# Substitutions in a minibinder against a bacterial BrnT family toxin

The target is a bacterial BrnT family toxin.

Target sequence: MSELRFEWDPHKAALNKRKHGVTFEDAQSVFSDERAKLIDDPDHSHDEERFILLGLSSSLRLLVVAHCYRAEGNVIRIISARKATREEQADYP

Starting binder sequence: SKRRKLRLLKHIAIIAMALLNQGIMSPEQAKSYFYRMAARFLEELEEEEEEEGEEEEEEEAEFDELLDIASDYLDRRLAAWRARKAQ

In silico complex, binder last:
């Protein structure tokens, strides 16, 4: 069984950087934020348990990180990341 | 629902284990992370349940039960991690 790790599709990461200006490396650092808020994503929870993490990256950007856990590969997969909107920033403690 | 709450608590445990595996956290820090994140989730639930007018005693008993299940899950994953380290 493989070690639990973070992963992502490199093509999606490149598109996300183009579209949102956020690297998935920066998004991964949000998981270390102990003040982050974890939210389920009901639109995508049927096929794969998908979650949203709202938190501060190591570059001090408040990000919204969509991700899921895949038991078969034992991975947390980062799906997308963007800067939080002003309304979303109010949800961060 | 109970199922939604448990999924979120277990997912917190999974994140804690990922941080442990990367060497970002010690086992003690991973447990601390789990309980800090779980406490924030409880705060969110208390706000919702105050609006709905539910009884606090039943609420606390349910959350304590779910937290026990999720902490056992974390402990099992920690035990597996320790076993791999001992090889």
């Amino acid at each position: 069984m493989s070690e639990l790790r973070f992963e992502w599709d490199p093509h999606k990461a490149a598109l996300n950087k183009r579209k949102h200006g956020v690297t998935f490396e920066d998004a991964q650092s949000v998981f270390s934020d102990e003040r982050a808020k974890l939210i389920d994503d009901p639109d995508h929870s049927h096929d794969e348990e998908r979650f949203i993490l709202l938190g501060l990256s190591s570059s001090l950007r408040l990000l919204v990180v969509a991700h899921c856990y895949r038991a078969e590969g034992n991975v947390i997969r980062i799906i997308s990341a963007r800067k939080a909107t002003r309304e979303e920033q109010a949800d961060y403690p | 629902s109970k199922r939604r709450k448990l999924r979120l608590l277990k997912h917190i445990a999974i994140i804690a284990m990922a941080l442990l595996n990367q060497g970002i956290m010690s086992p003690e820090q991973a447990k601390s992370y789990f309980y800090r994140m779980a406490a924030r989730f409880l705060e969110e639930l208390e706000e919702e349940e105050e609006e709905e007018g539910e009884e606090e005693e039943e609420e606390e008993a349910e959350f304590d039960e779910l937290l026990d299940i999720a902490s056992d899950y974390l402990d099992r994953r920690l035990a597996a991690w320790r076993a791999r380290k001992a090889q």

Every structure and binding change described here is a model's prediction for that variant, and none is measured.

## Candidate 1: R77E

R77E leaves predicted binding essentially unchanged. Arg77, in the binder's third helix, hydrogen bonds to target Asn74, whereas glutamate finds no lasting partner. The salt bridge between binder Arg7 and target Glu49 also disappears. Neither contact seems essential, and the starting design remains the parent.

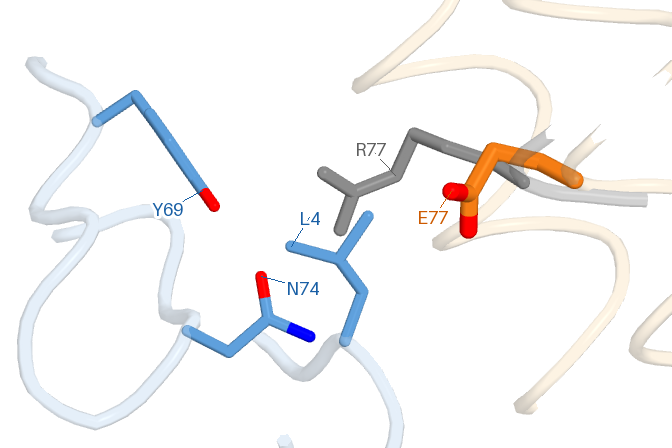
R77E near target Leu4, Tyr69 and Asn74, with the old side chain in gray, the new one in orange and target residues in blue. Throughout, dashed lines are the polar contacts of just the one model drawn; only those that persist from model to model count as bonds in the text.

## Candidate 2: R7M and M17R

Together, R7M and M17R are predicted to weaken binding. In the parent's first helix, Arg7 forms a salt bridge with target Glu49, while Met17 only grazes target Leu4. The candidate cannot be placed reliably on the target, so its new contacts are unknown. Removing a positive charge beside an acidic residue could hurt, but so could the new arginine. Both substitutions are dropped.

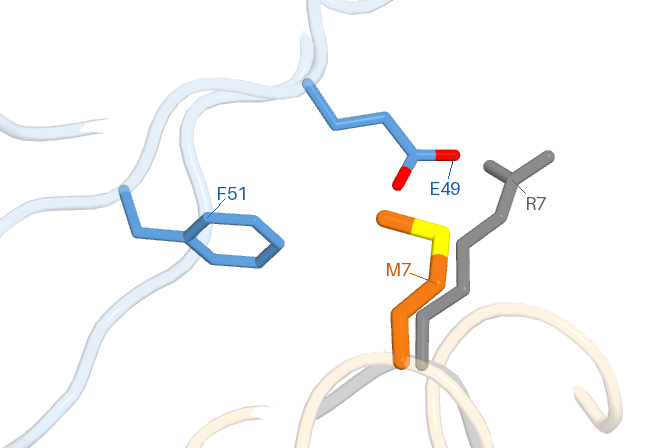
R7M with target Glu49 and Phe51.

## Candidate 3: I14R

I14R is predicted to strengthen binding greatly. Ile14, in the binder's first helix, rests against target Leu4, Tyr69 and Ile76. Arginine keeps the contacts with Leu4 and Tyr69 and takes over the salt bridge to target Glu49 from binder Arg7. Binder His11 now touches target Ile76 and binder Arg84 meets target Glu3, though binder Gln22 leaves target Phe6.

Arginine probably suits this site because its hydrocarbon stem can lie against nonpolar neighbors while its charged tip reaches a carboxylate. This candidate becomes the parent.

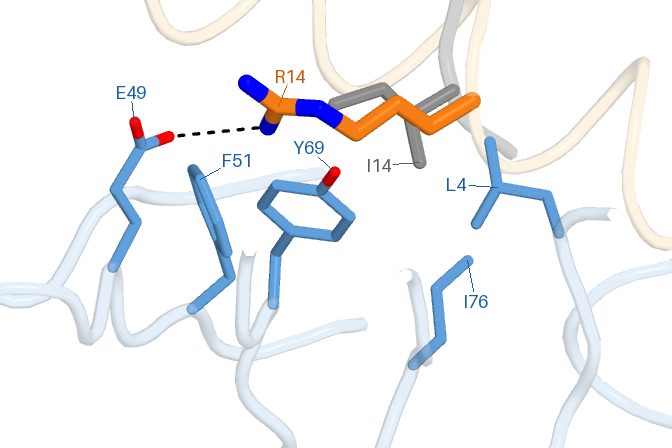
I14R among target Leu4, Glu49, Phe51, Tyr69 and Ile76.

## Candidate 4: L8F

The L8F candidate scores below the parent. Leu8, in the binder's first helix, sits against target Leu38, Ile39, Asp40 and Phe51, and phenylalanine touches the same residues. Binder Gln22 regains target Phe6, but binder Arg4 and Arg84 lose their packing against target Asp40 and Glu3, respectively. The larger, rigid ring may fit less comfortably without reaching any new partner. Leu8 stays.

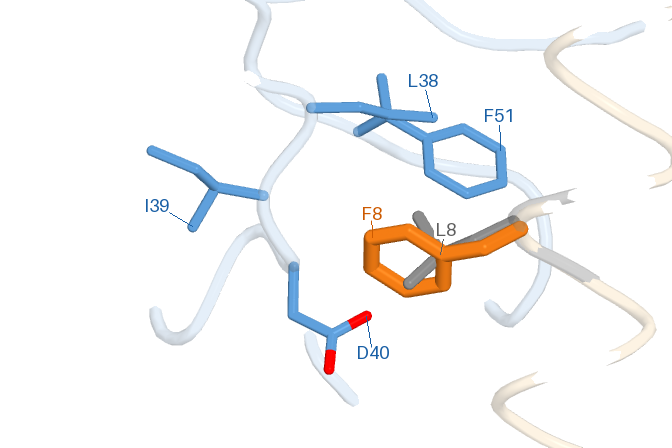
L8F against target Leu38, Ile39, Asp40 and Phe51.

## Candidate 5: H11A

A large loss of binding is predicted for H11A. His11, in the binder's first helix, nestles among target Leu38, Phe51, His67 and Ile76 and hydrogen bonds to His67. With alanine, no dependable binding mode emerges. A methyl group can neither fill the ring's space nor make its hydrogen bond, which suggests that histidine anchors the helix. The parent is retained.

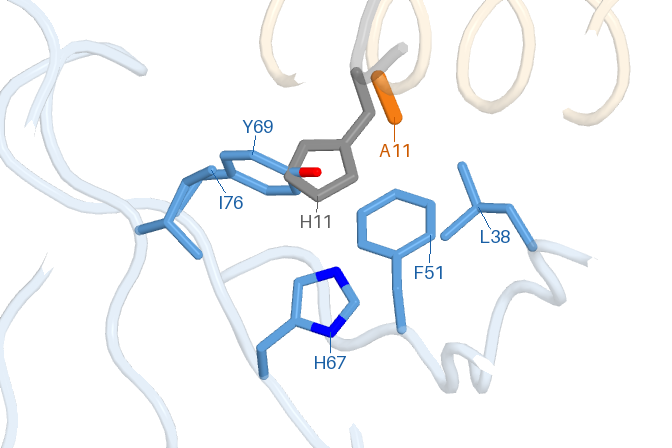
H11A with target Leu38, Phe51, His67, Tyr69 and Ile76.

## Candidate 6: R7Q and I15V

Combining R7Q with I15V is predicted to be severely damaging. In the parent, binder Arg7 lies against target Glu49 and Phe51 and forms a salt bridge with target Asp40, while binder Ile15 contacts target Phe31. Glutamine removes the charge and valine shortens the hydrophobic side chain. The resulting complex is too uncertain to interpret, and either change could be responsible. Neither is kept.

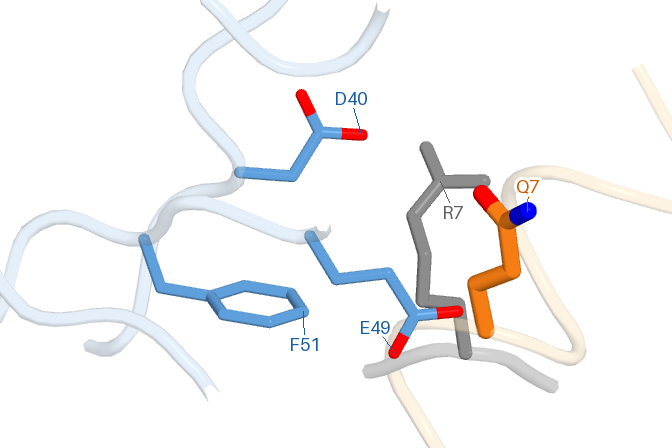
R7Q beside target Asp40, Glu49 and Phe51.

## Candidate 7: L19Q and R36F

With L19Q and R36F, the candidate scores far below the parent. Leu19, in the binder's first helix, covers target Phe6 and Phe31, and Arg36, in its second, pairs with target Glu34. The model finds no convincing arrangement for the candidate. A polar amide facing aromatic rings and a phenyl ring facing a carboxylate are both plausible mismatches, but their effects cannot be separated. The parent stands.

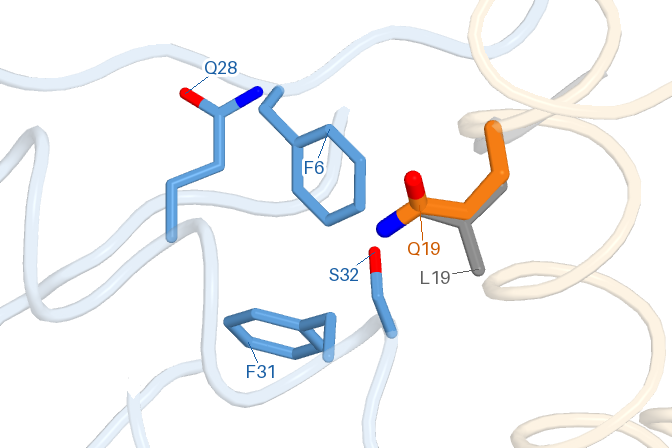
L19Q, with the variant laid onto the parent's pose, near target Phe6, Gln28, Phe31 and Ser32.

## Candidate 8: I15L

I15L is predicted to weaken binding sharply. Binder Ile15 presses against target Phe31, while the leucine version has no reliable placement on the target. These side chains share size and hydrophobicity but branch at different carbons, so the site appears sensitive to shape. Valine might also fit poorly, although it appears only alongside R7Q. Ile15 is retained.

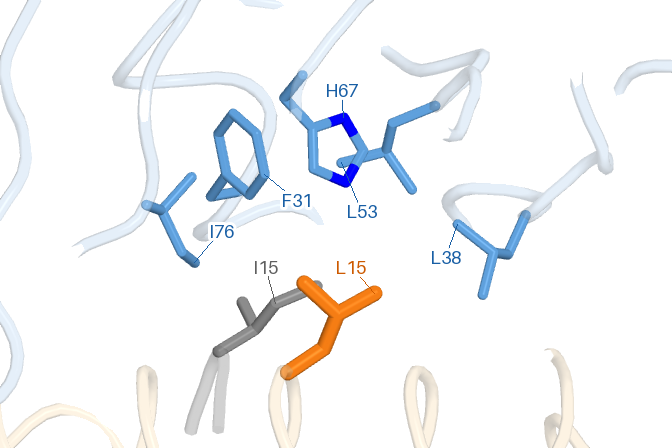
I15L with target Phe31, Leu38, Leu53, His67 and Ile76.

## Candidate 9: M37K and E59I

The pair M37K and E59I is predicted to be advantageous. Met37, in the binder's second helix, touches target Glu34. Lysine preserves that contact and adds a hydrogen bond to the backbone of target Ala36. Position 59, in the binder's third helix, has no persistent target contact with either side chain. Elsewhere, binder Gln22 returns to target Phe6 and binder Arg40 leaves target Pro93.

Lysine's amino group offers a plausible explanation, since it can donate a hydrogen bond beside an acidic loop, but an indirect effect of E59I cannot be excluded. Both substitutions enter the new parent.

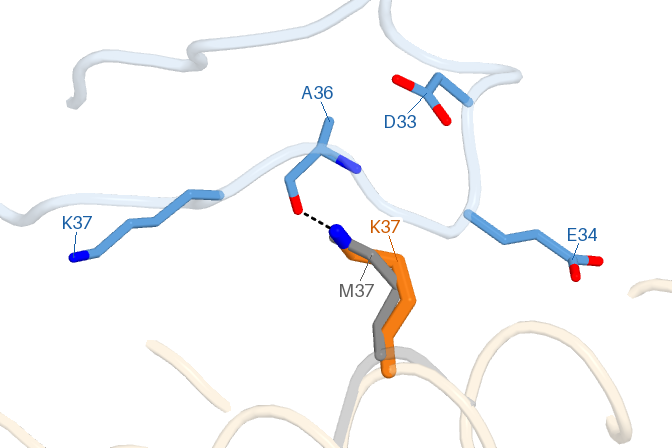
M37K beside target Asp33, Glu34, Ala36 and Lys37.

## Candidate 10: R14L

R14L scores far below the parent. Leucine at binder position 14 still touches target Leu4 and Tyr69 but cannot form a salt bridge with target Glu49. Binder Arg7 picks up that bridge while losing target Phe51, and binder Leu8 and His11 lose target Ile39 and Ile76, respectively. As with the original isoleucine, hydrophobic contact alone seems insufficient here, and a bridge from Arg7 apparently does not compensate. Arg14 stays.

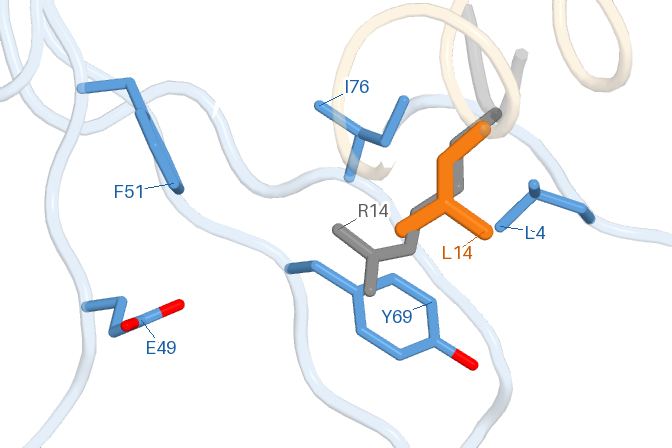
R14L among target Leu4, Glu49, Phe51, Tyr69 and Ile76.

## Candidate 11: L8F with M37K and E59I in the parent

On this parent, L8F is predicted to be very damaging. Phenylalanine again meets leucine's partners, target Leu38, Ile39, Asp40 and Phe51. Binder Lys37 gains a hydrogen bond to the backbone of target Glu34 and binder Arg77 gains one to target Asn74, while binder Ala18 and Arg40 lose target Leu4 and Arg35, respectively. These distant changes suggest that the ring nudges the whole binder, although they do not explain the size of the loss. The substitution is discarded.

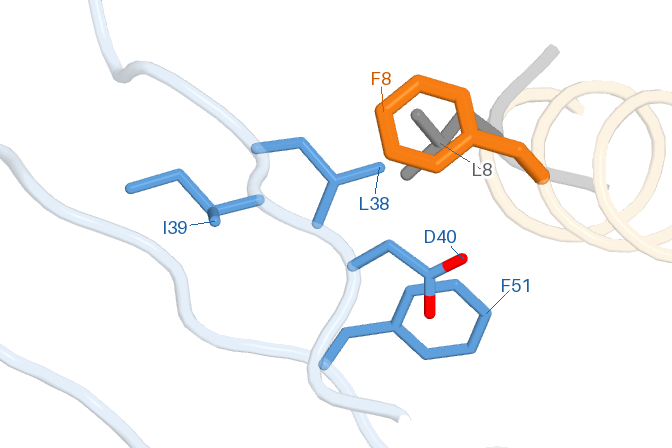
L8F in the updated parent, with target Leu38, Ile39, Asp40 and Phe51.

## Candidate 12: H11Y and R14I

Predicted binding falls steeply with H11Y and R14I. Tyrosine is bulkier than binder His11, which hydrogen bonds to target His67, and isoleucine removes the charge that binder Arg14 offers target Glu49. No trustworthy complex results. The earlier candidates at position 14 suggest that losing arginine could account for much of this, so tyrosine's own effect is unresolved. Neither substitution is carried forward.

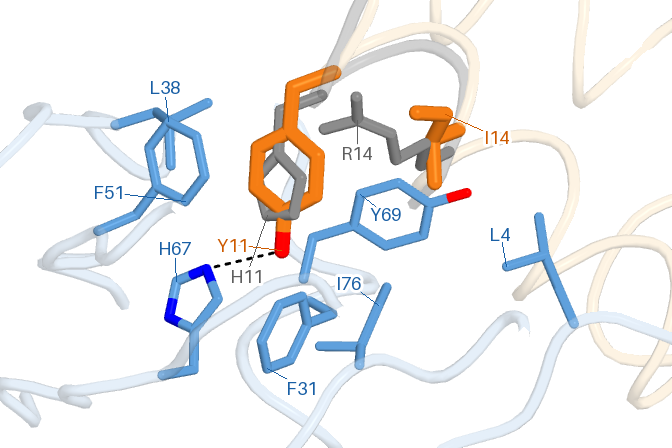
H11Y and R14I with target Leu4, Phe31, Leu38, Phe51, His67, Tyr69 and Ile76.

## Candidate 13: R4H and L19K

R4H and L19K together score far below the parent. Binder Arg4 lies against target Asp40, and binder Leu19 against target Phe6 and Phe31. The candidate's position on the target is uncertain. Lysine would bring a charge to an aromatic patch, echoing the polar L19Q, but each comes with a second substitution, so a need for leucine remains an inference. The parent is unchanged.

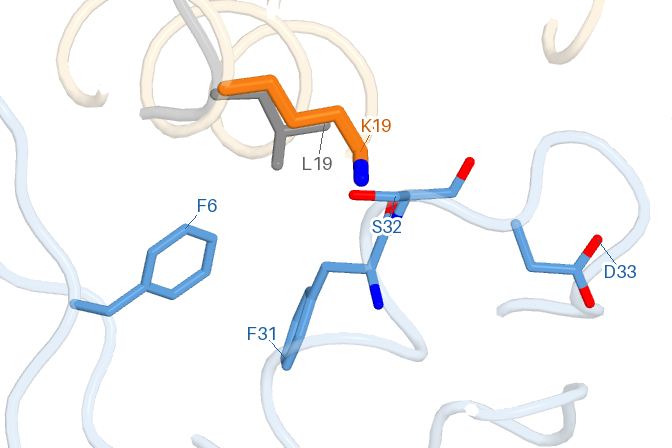
L19K, with the variant laid onto the parent's pose, near target Phe6, Phe31, Ser32 and Asp33.

## Candidate 14: Y33D

Y33D is predicted to weaken binding. Tyr33, in the binder's second helix, hydrogen bonds to the backbone of target Phe31 and leans on target Glu34. Aspartate merely brushes target Ser32 and Glu34. The hydrogen bonds from binder Gln22 to target Gln28 and from binder Lys37 to target Ala36 also vanish. Aspartate is probably too short, and its charge is ill suited to this acidic loop. Tyr33 is kept.

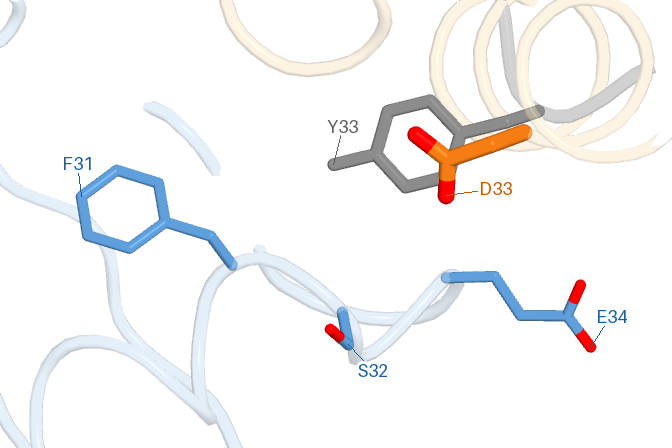
Y33D near target Phe31, Ser32 and Glu34.

## Candidate 15: D68A

The D68A candidate scores above the parent. Neither aspartate nor alanine at this position in the binder's third helix makes a sustained target contact, so the contacts do not explain the gain. Alanine favors helices more than aspartate does and may steady the binder's fold. D68A is carried into the new parent.

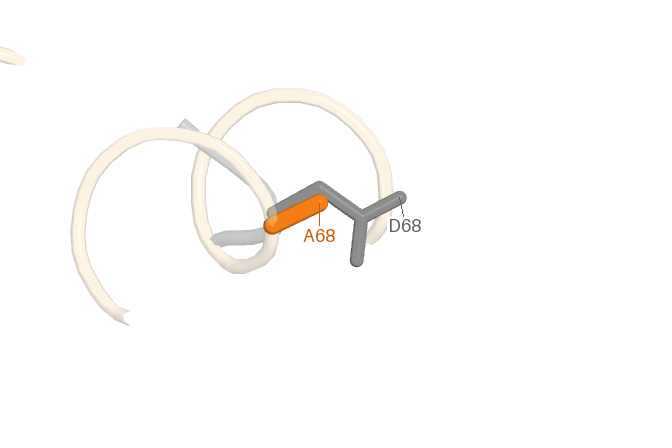
D68A, with no target residue close enough to be drawn.

## Candidate 16: Y73L

Y73L is predicted to be tolerated, with no clear gain or loss. Tyr73, in the binder's third helix, only skims target Leu4, and leucine has no regular contact. Binder Gln22 trades its hydrogen bond to target Gln28 for one to the backbone of target Phe6, and binder Ala18 and Arg84 pick up packing against target Arg5 and Glu3, respectively. The tyrosine appears peripheral, and the parent stays as it is.

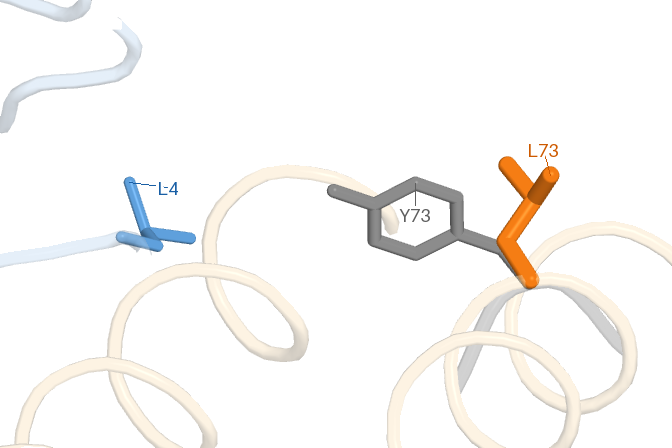
Y73L near target Leu4.

## Candidate 17: R40E

R40E is predicted to be highly damaging. Arg40, in the binder's second helix, lies against target Arg35 despite their like charges. Glutamate might seem a natural partner, yet it makes no stable target contact. The interface shifts: binder Leu19 exchanges target Phe6 and Phe31 for Ser32, and binder Arg14 loses target Leu4.

Target Arg35 follows Asp33 and Glu34, so this loop may disfavor a negative charge overall. The reversal could also disturb the binder's own fold. Arg40 is retained.

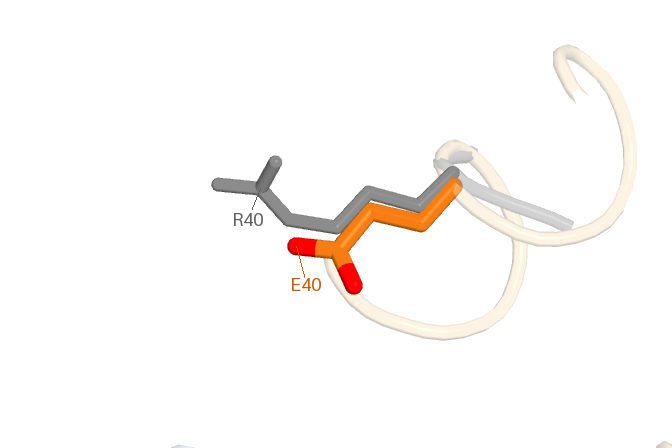
R40E, with the old binder laid onto the new pose and no target residue close enough to be drawn.

## Candidate 18: R4M

R4M scores about level with the parent. Methionine, near the start of the binder's first helix, keeps arginine's packing against target Asp40 but gives up the salt bridge. That bridge appears dispensable, perhaps because binder Arg7 also pairs with Asp40. This makes L19K the likelier culprit in the R4H and L19K pair, though histidine is never tested alone. R4M is not adopted.

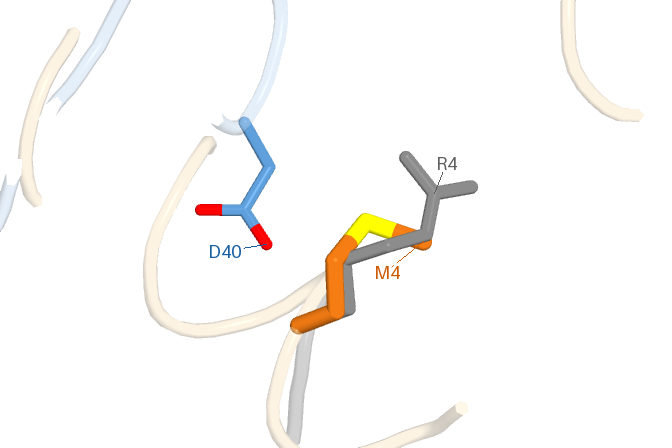
R4M beside target Asp40.

## The final design

The best design is candidate 15, carrying I14R, M37K, E59I and D68A. It scores far above the starting design, and its interface is predicted with confidence.

Final binder sequence: SKRRKLRLLKHIARIAMALLNQGIMSPEQAKSYFYRKAARFLEELEEEEEEEGEEEEEIEAEFDELLAIASDYLDRRLAAWRARKAQ

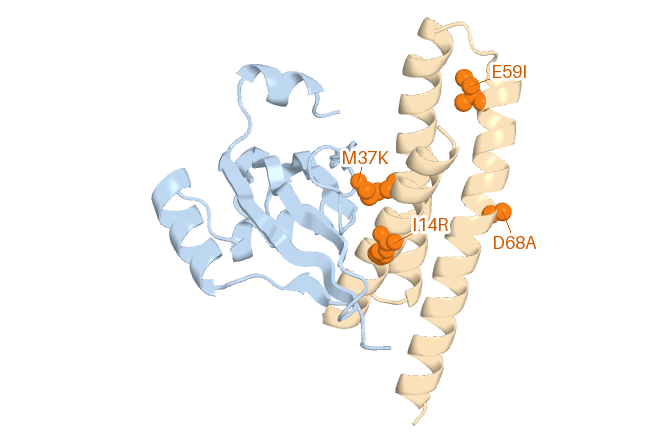
The final complex, with the target in pale blue, the binder in pale orange and side chains that differ from the start as orange spheres.

## What the predictions favor against this target

The predictions favor a closely fitted first helix. Binder position 14 does best with arginine, which packs against target Leu4 and Tyr69 while pairing with target Glu49. Binder His11 supplies a compact ring that hydrogen bonds to target His67. Binder Leu8 suits the patch around target Leu38 and Phe51, and binder Ile15 suits target Phe31. Paired substitutions suggest, less firmly, keeping binder Leu19 against target Phe6 and Phe31 and binder Arg7 near target Asp40.

On the binder's second helix, long hydrogen bond donors and positive charges appear to suit the target loop from Asp33 to Ala36. The evidence is direct for binder Tyr33 and Arg40, while Arg36 and Lys37 are tested only in pairs. Binder positions 4, 73 and 77 tolerate the single substitutions tried, and alanine at 68 is predicted to help from outside the interface.

The changes to avoid in the binder are a purely hydrophobic residue at 14, a bulky ring at 8, truncation at 11, altered branching at 15 and acidic residues at 33 or 40.